# Nanobody mutations against a Flavobacterium STAS domain-containing protein

The target was a STAS domain-containing protein from Flavobacterium.

Target sequence: MALLITNNAGIFEINGSLNSQNATSLKNYFEALINESSFIVISLHHIIDLDKTGFQVIIALYKKALSKNKAFYIVGYQNQKVVELFKNEKLRFLLNNNAA

Starting nanobody, numbered sequentially along the chain: EVQLVESGGGVVQPGRSLRLSCAASGFTLRFHLMHWVRQAPGKGLEWIGNIILKTMIDYNPSLKSLVTISRDDSTNTLYLQMNSLRAEDTAIYYCARSHGYYVDEPDQRGNPAYWGKGTLVTVSS

Modelled complex:
Amino acid sequence: MALLITNNAGIFEINGSLNSQNATSLKNYFEALINESSFIVISLHHIIDLDKTGFQVIIALYKKALSKNKAFYIVGYQNQKVVELFKNEKLRFLLNNNAA
Amino acid sequence: EVQLVESGGGVVQPGRSLRLSCAASGFTLRFHLMHWVRQAPGKGLEWIGNIILKTMIDYNPSLKSLVTISRDDSTNTLYLQMNSLRAEDTAIYYCARSHGYYVDEPDQRGNPAYWGKGTLVTVSS
Repeated sequence: MALLITNNAGIFEINGSLNSQNATSLKNYFEALINESSFIVISLHHIIDLDKTGFQVIIALYKKALSKNKAFYIVGYQNQKVVELFKNEKLRFLLNNNAA
Repeated sequence: EVQLVESGGGVVQPGRSLRLSCAASGFTLRFHLMHWVRQAPGKGLEWIGNIILKTMIDYNPSLKSLVTISRDDSTNTLYLQMNSLRAEDTAIYYCARSHGYYVDEPDQRGNPAYWGKGTLVTVSS
């Protein structure tokens, strides 16, 4: 399934399956966004699958934004697969409860 | 609501340059994959190029030397600069927005979801 980024009201929705086959492409896109923005919100609500490689890219992007003094917020609380993955990795605190 | 309004068309002489504008409202232009597309009289749609973010621009190779796509984020406006215009550049020019950006696909030319009404450019002596 193709990995699609949409934007609704400033929130970047990641749609589809994020895995080792597309993680680099997603990383490249969001690194370009981090370079030109001071505030970024991504949503994992519509992620169908998120494997370890995809998860590691999300965390790397978060760390990159922090290193550049930029805000990088992650929402995904309505997606139980995402919530459980972040809990299992001891990183649930990175999931914001509401982007609105 | 999503709105795209093209302007800047008109009658121009061959060899001249022209800059078209596309004013966007209802969304932040730079975060979406935006296209310029044209349709000459009696012809199909011809993709000119697209842009997303500040630095990710792609062009139709046959038009690359003649056009430049740019954007002004402060006015949420997309531009198409056309140089050395020819009679064959007579067309209705549209700006369009895709529904999203497919990060794992090499060709993003297809599937614009939102279109402006277009602006007519007539190149004649």

All structures and changes in binding were computational predictions, with nothing measured experimentally.

## Round 1: Arg30 and Glu105

The binder received lysine in place of Arg30 (CDR1) and proline in place of Glu105 (CDR3). Arg30 had formed a salt bridge with target Glu36, while Glu105 had grazed target Ala2. The modelled interaction got stronger, and this variant became the working design. Lys30 hydrogen-bonded to the Glu36 backbone, Pro105 made no lasting contact, and binder Asp104 stopped packing against target Leu3. These contacts did not explain the gain, and neither mutation was tested alone.

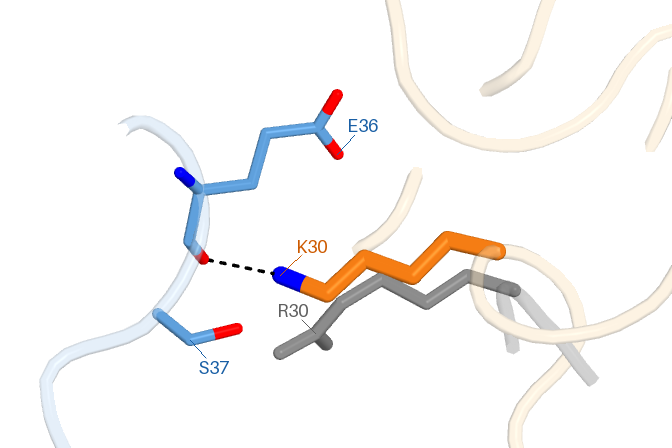
Lysine (orange) in place of Arg30 (gray), with target Glu36 and Ser37 (blue). The close-ups each come from a single predicted structure, whose polar contacts are dashed; the text goes by what most predictions agree on, which may be fewer bonds.

## Round 2: Ile52

Proline was put in place of Ile52, a CDR2 residue resting on target Tyr29. The mutation was predicted to be beneficial and was kept. Pro52 only brushed Tyr29, but binder Met56 gained contact with target Ala32. Proline's restricted backbone may have favored a better-fitting loop shape.

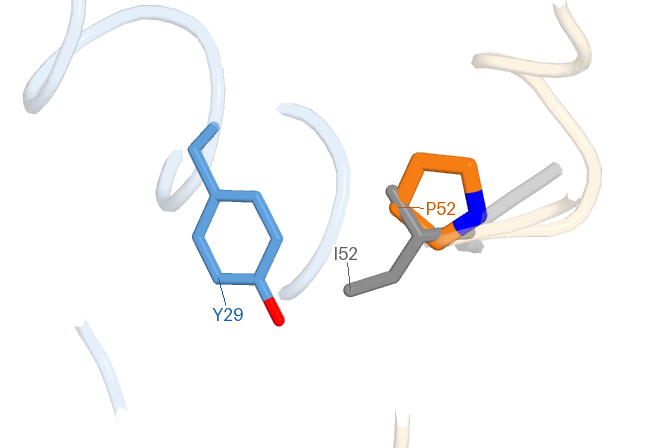
Proline in place of Ile52, with target Tyr29.

## Round 3: Thr55

Serine was tried in place of Thr55 (CDR2), which lightly touched target Ala32 and Glu36. The variant was a far poorer predicted binder and was dropped. It could not be placed reliably on the target; threonine's branched side chain perhaps helped shape the loop.

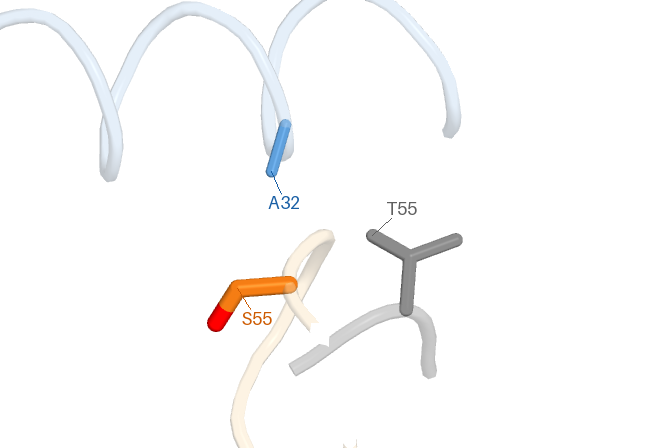
Serine in place of Thr55, overlaid on the earlier pose with target Ala32.

## Round 4: His32 and Tyr102

This round combined leucine in place of His32 (CDR1) with phenylalanine in place of Tyr102 (CDR3). The original residues lay against target Asn7 and Leu4, respectively. The modelled interaction got much weaker, and both mutations were discarded. Leu32 scarcely reached Asn7, while Phe102 contacted target Ala2 and Leu4. Binder His99 and Tyr101 lost their packing against target Thr6 and Ile5, respectively. Either mutation could have been responsible.

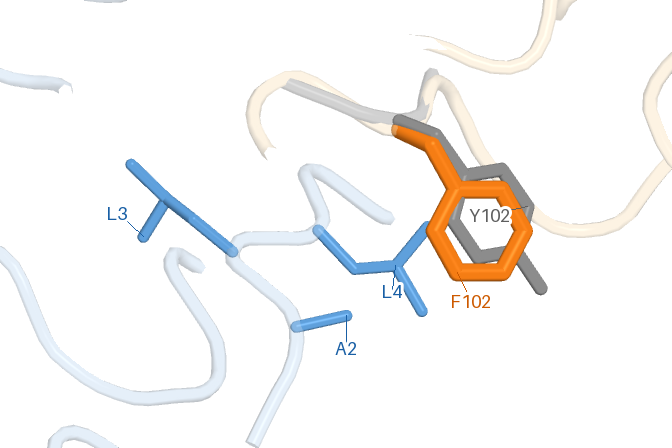
Phenylalanine in place of Tyr102, with target Ala2, Leu3 and Leu4.

## Round 5: Tyr102

Leucine went in place of Tyr102, whose contact was with target Leu4. This was predicted to be strongly deleterious and was not kept. No dependable binding pose emerged, suggesting that hydrophobicity alone could not replace tyrosine's ring and hydroxyl.

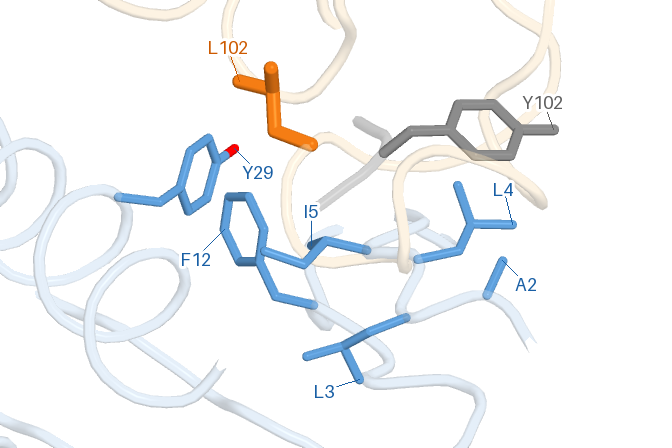
Leucine in place of Tyr102, overlaid on the earlier pose with target residues including Ala2 to Ile5.

## Round 6: Asp104

Glycine was introduced in place of Asp104 (CDR3), which paired backbones with target Leu3, hydrogen-bonded to target Asn22 and packed against both. A much poorer predicted binder resulted and was set aside. Gly104 held none of these contacts, and binder His99 lost its packing against target Thr6. Removing the polar side chain and freeing the backbone probably loosened this stretch.

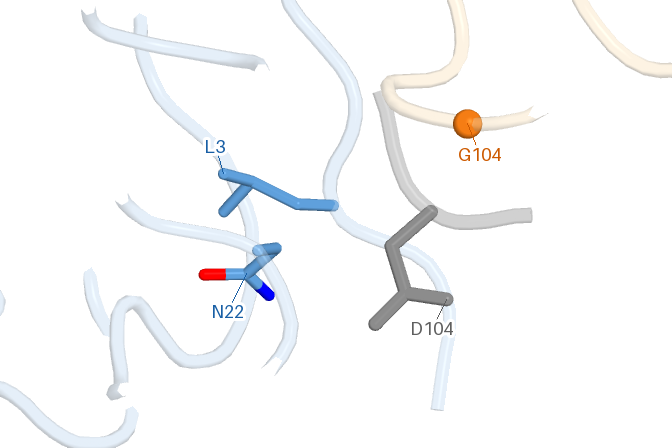
Glycine in place of Asp104, with target Leu3 and Asn22.

## Round 7: Gln108

Asparagine was introduced in place of Gln108, a CDR3 residue without persistent target contact. The variant was a better predicted binder and became the working design. Asn108 did not engage the target either, so the contacts left the gain unexplained.

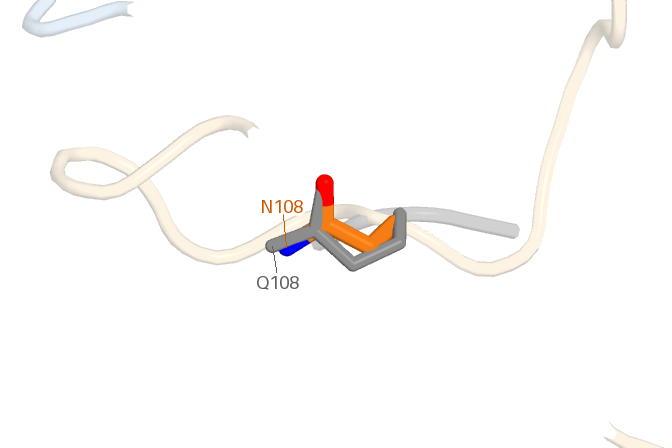
Asparagine in place of Gln108, with no target residue near enough to show.

## Round 8: Tyr101

Alanine was put in place of Tyr101 (CDR3), which shared a backbone hydrogen bond with target Ile5 and lay against Ile5 and target Tyr29. The modelled interaction became far weaker, so tyrosine stayed. Ala101 kept the backbone bond but packed against target Thr6 instead. Binder Phe31 traded target Gly10 and Phe12 for Ala9, binder His32 lost target Asn7, and binder Thr55 gained hydrogen bonds to target Glu36. The tyrosine ring therefore seemed to help seat the other loops.

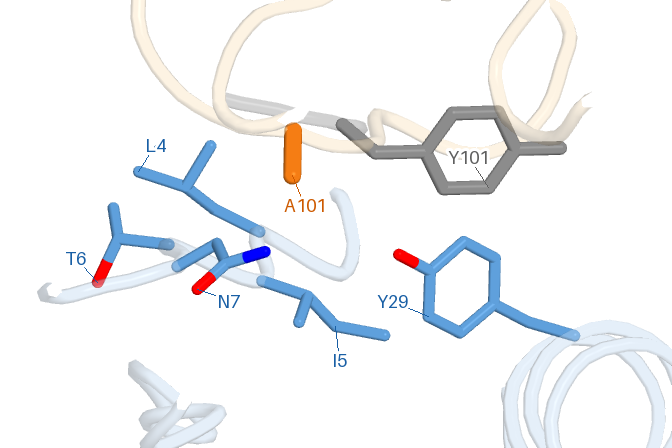
Alanine in place of Tyr101, with target Leu4 to Asn7 and Tyr29.

## Round 9: Lys54

Isoleucine was tested in place of Lys54 (CDR2), which leaned on target Glu36 and hydrogen-bonded to it through the binder backbone. Predicted to be strongly deleterious, the mutation was rejected. Ile54 instead met target Tyr29 and Ala32, binder Leu53 lost Glu36, and binder Phe31 moved from target Asn7 and Gly10 to Leu33. A flexible, positive side chain probably suited the acidic Glu36 better.

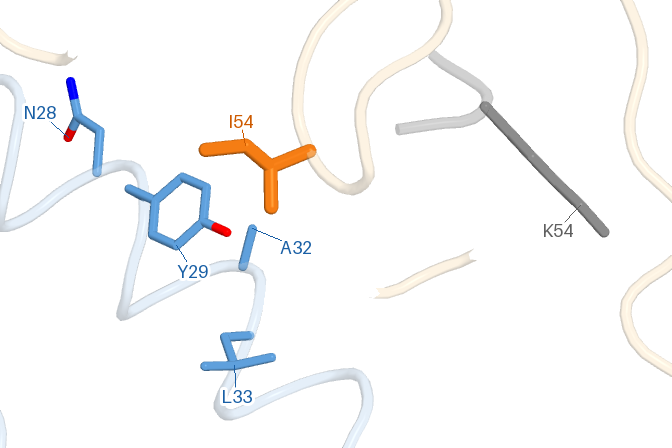
Isoleucine in place of Lys54, with the earlier binder overlaid on the new pose beside target Asn28, Tyr29, Ala32 and Leu33.

## Round 10: His99

Lysine went in place of His99 (CDR3), which sat against target Thr6. The mutation was predicted to be neutral and was not adopted. Lys99 only skimmed target Leu4 and Thr6, suggesting that close packing here contributed little.

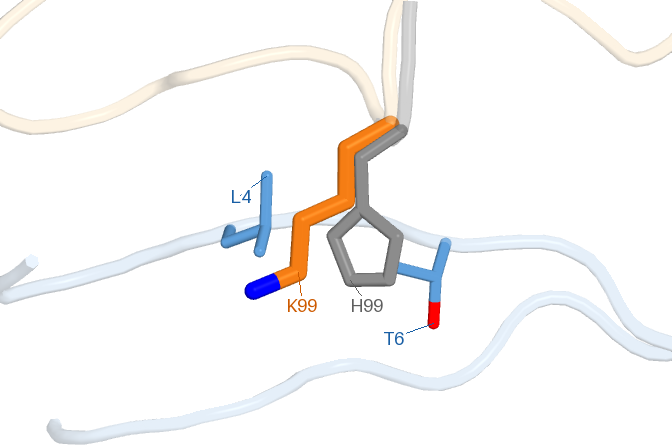
Lysine in place of His99, with target Leu4 and Thr6.

## Round 11: Lys54

Tyrosine was tried in place of Lys54, the CDR2 neighbor of target Glu36. The modelled interaction got much weaker, and lysine was retained. The variant's placement was uncertain. Like isoleucine, tyrosine removed the positive charge near Glu36, a plausible common cause.

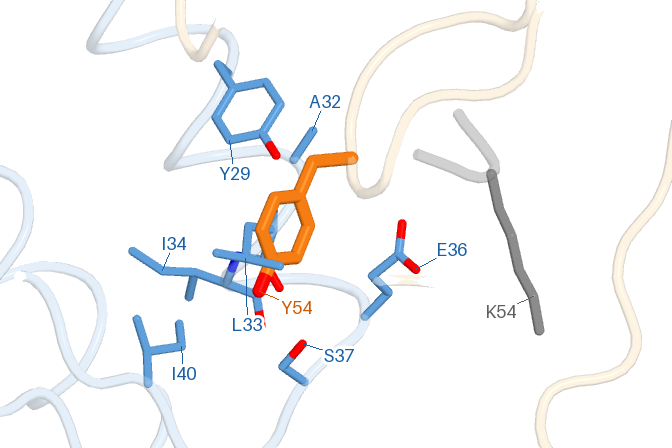
Tyrosine in place of Lys54, overlaid on the earlier pose with target residues including Ala32, Leu33 and Glu36.

## Round 12: His99

Threonine in place of His99 again altered the side chain resting on target Thr6. The modelled interaction was essentially unchanged, and the working design kept histidine. Thr99 made only glancing contact with Thr6, further suggesting a tolerant position.

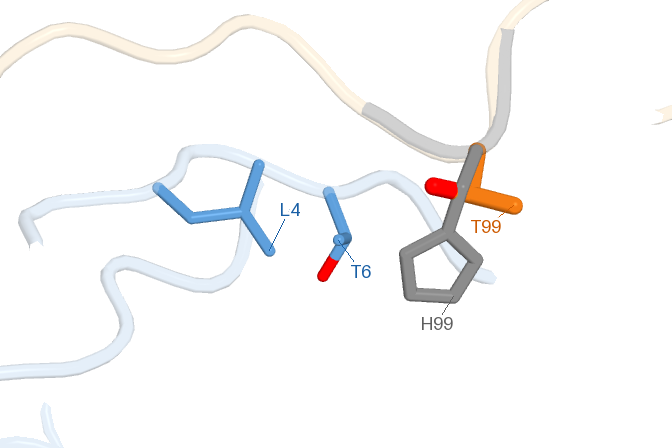
Threonine in place of His99, with target Leu4 and Thr6.

## Round 13: Val103

Threonine was put in place of Val103 (CDR3). The valine paired backbones with target Leu3 and nestled against the target's strand (Leu3, Ile5) and helix (Ser25, Leu26). This far poorer predicted binder was discarded. It had no well-defined pose. Threonine closely matches valine in shape, so the likely cost was a hydroxyl in a largely nonpolar site.

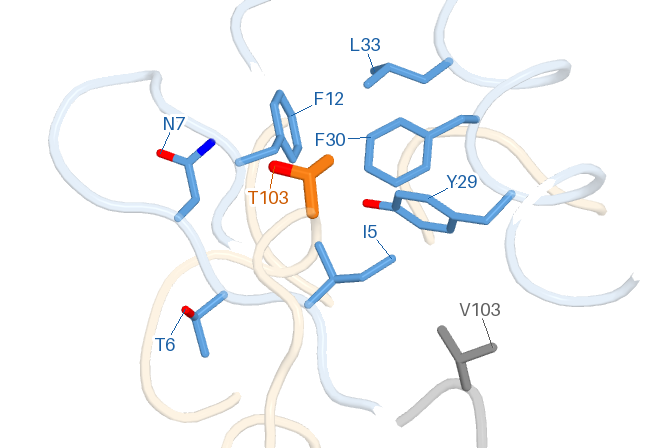
Threonine in place of Val103, overlaid on the earlier pose with target residues including Ile5, Phe12 and Tyr29.

## Round 14: Tyr101 and Asp104

CDR3 received asparagine in place of Tyr101 and proline in place of Asp104. The tyrosine had engaged target Ile5 and Tyr29, and the aspartate target Leu3 and Asn22. Together the mutations were predicted to be highly deleterious, and neither was kept. No reliable complex was obtained. Asparagine lacks the aromatic ring and proline cannot donate a backbone hydrogen bond, so either might have contributed.

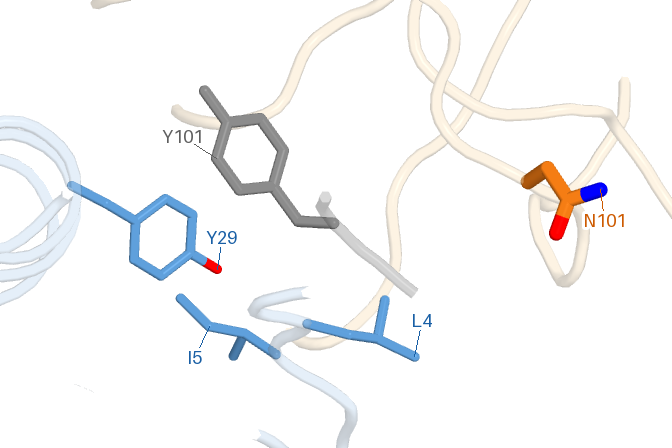
Asparagine in place of Tyr101, overlaid on the earlier pose with target Leu4, Ile5 and Tyr29.

## Round 15: His32

Tyrosine was tested in place of His32, the CDR1 residue lying against target Asn7. The modelled interaction weakened sharply, and histidine stayed. The binding geometry was unresolved, but histidine's compact, polar ring may have suited Asn7 better than a larger or purely nonpolar side chain.

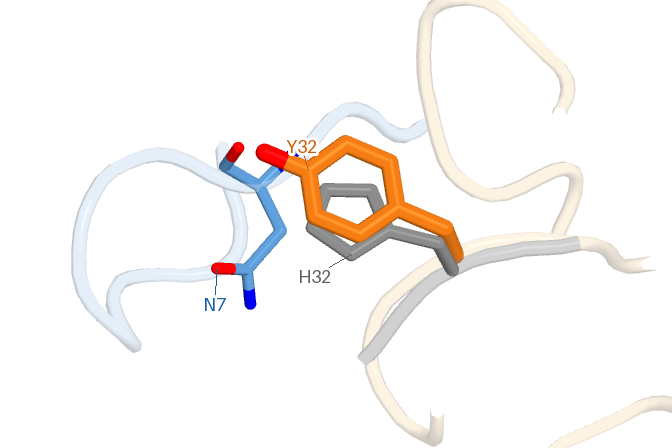
Tyrosine in place of His32, overlaid on the earlier pose with target Asn7.

## Round 16: Tyr101

Asparagine in place of Tyr101 was tried alone, changing the residue that spanned target Ile5 and Tyr29. The variant was a much poorer predicted binder and was dropped. It lacked a trustworthy pose even with binder Asp104 intact. As with alanine, losing the large aromatic side chain was the probable cause.

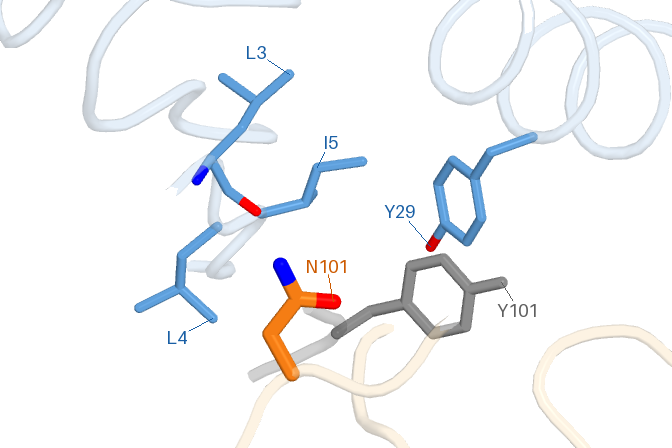
Asparagine in place of Tyr101, overlaid on the earlier pose with target Leu3 to Ile5 and Tyr29.

## Round 17: Leu53

Glycine went in place of Leu53 (CDR2), which covered Tyr29, Ala32, Leu33 and Glu36 on the target helix. The mutation was predicted to be severely deleterious and was not retained. Gly53 merely grazed Glu36, while binder Phe31 lost target Gly10 and binder His99 lost target Thr6. Leucine had probably served as a hydrophobic anchor.

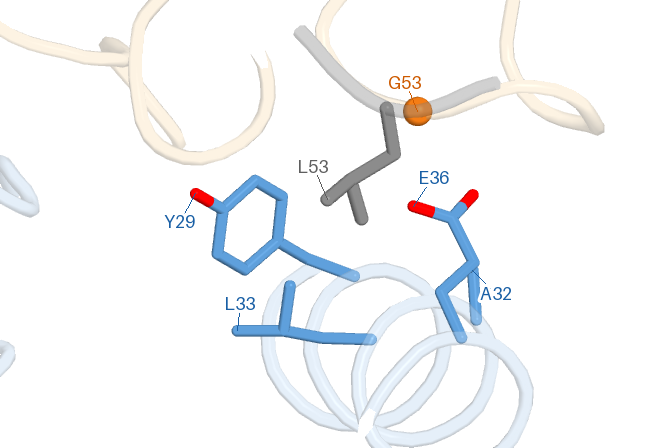
Glycine in place of Leu53, with target Tyr29, Ala32, Leu33 and Glu36.

## Final design and target preferences

The best design carried Lys30, Pro52, Pro105 and Asn108 and was a far better predicted binder than the starting nanobody.

Final sequence: EVQLVESGGGVVQPGRSLRLSCAASGFTLKFHLMHWVRQAPGKGLEWIGNIPLKTMIDYNPSLKSLVTISRDDSTNTLYLQMNSLRAEDTAIYYCARSHGYYVDPPDNRGNPAYWGKGTLVTVSS

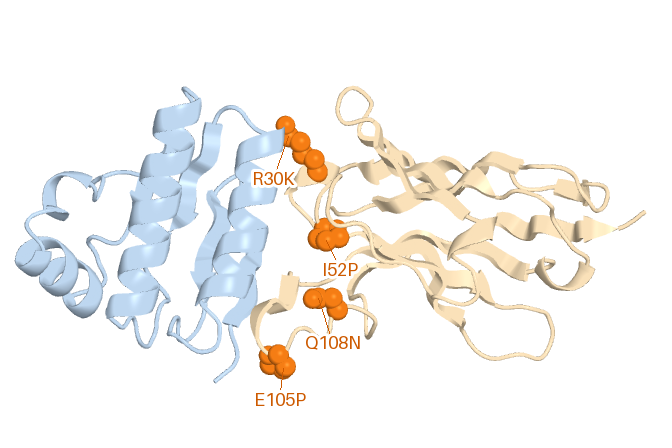
The final complex, with the target pale blue, the binder pale orange and the mutated side chains as orange spheres.

The predictions favored a CDR3 that paired its backbone with the target strand at Leu3 and Ile5. Its preferred side chains were a large aromatic at 101 reaching target Tyr29, tyrosine at 102 against target Leu4, nonpolar valine at 103 between strand and helix, and aspartate at 104 hydrogen-bonding to target Asn22.

Along the target helix, they favored the binder's hydrophobic Leu53 and positive Lys54, with threonine kept at 55. In CDR1, histidine was preferred at 32, beside target Asn7. Packing by binder Phe31 and Met56 and a salt bridge from framework Arg71 to target Glu36 also appeared, although those residues were never varied.

Predicted gains came from the periphery of the interface, and binder position 99 tolerated both replacements. The predictions argued against trimming the side chains at binder positions 53, 101 and 104, adding polarity at 103, or putting bulky uncharged residues at 54.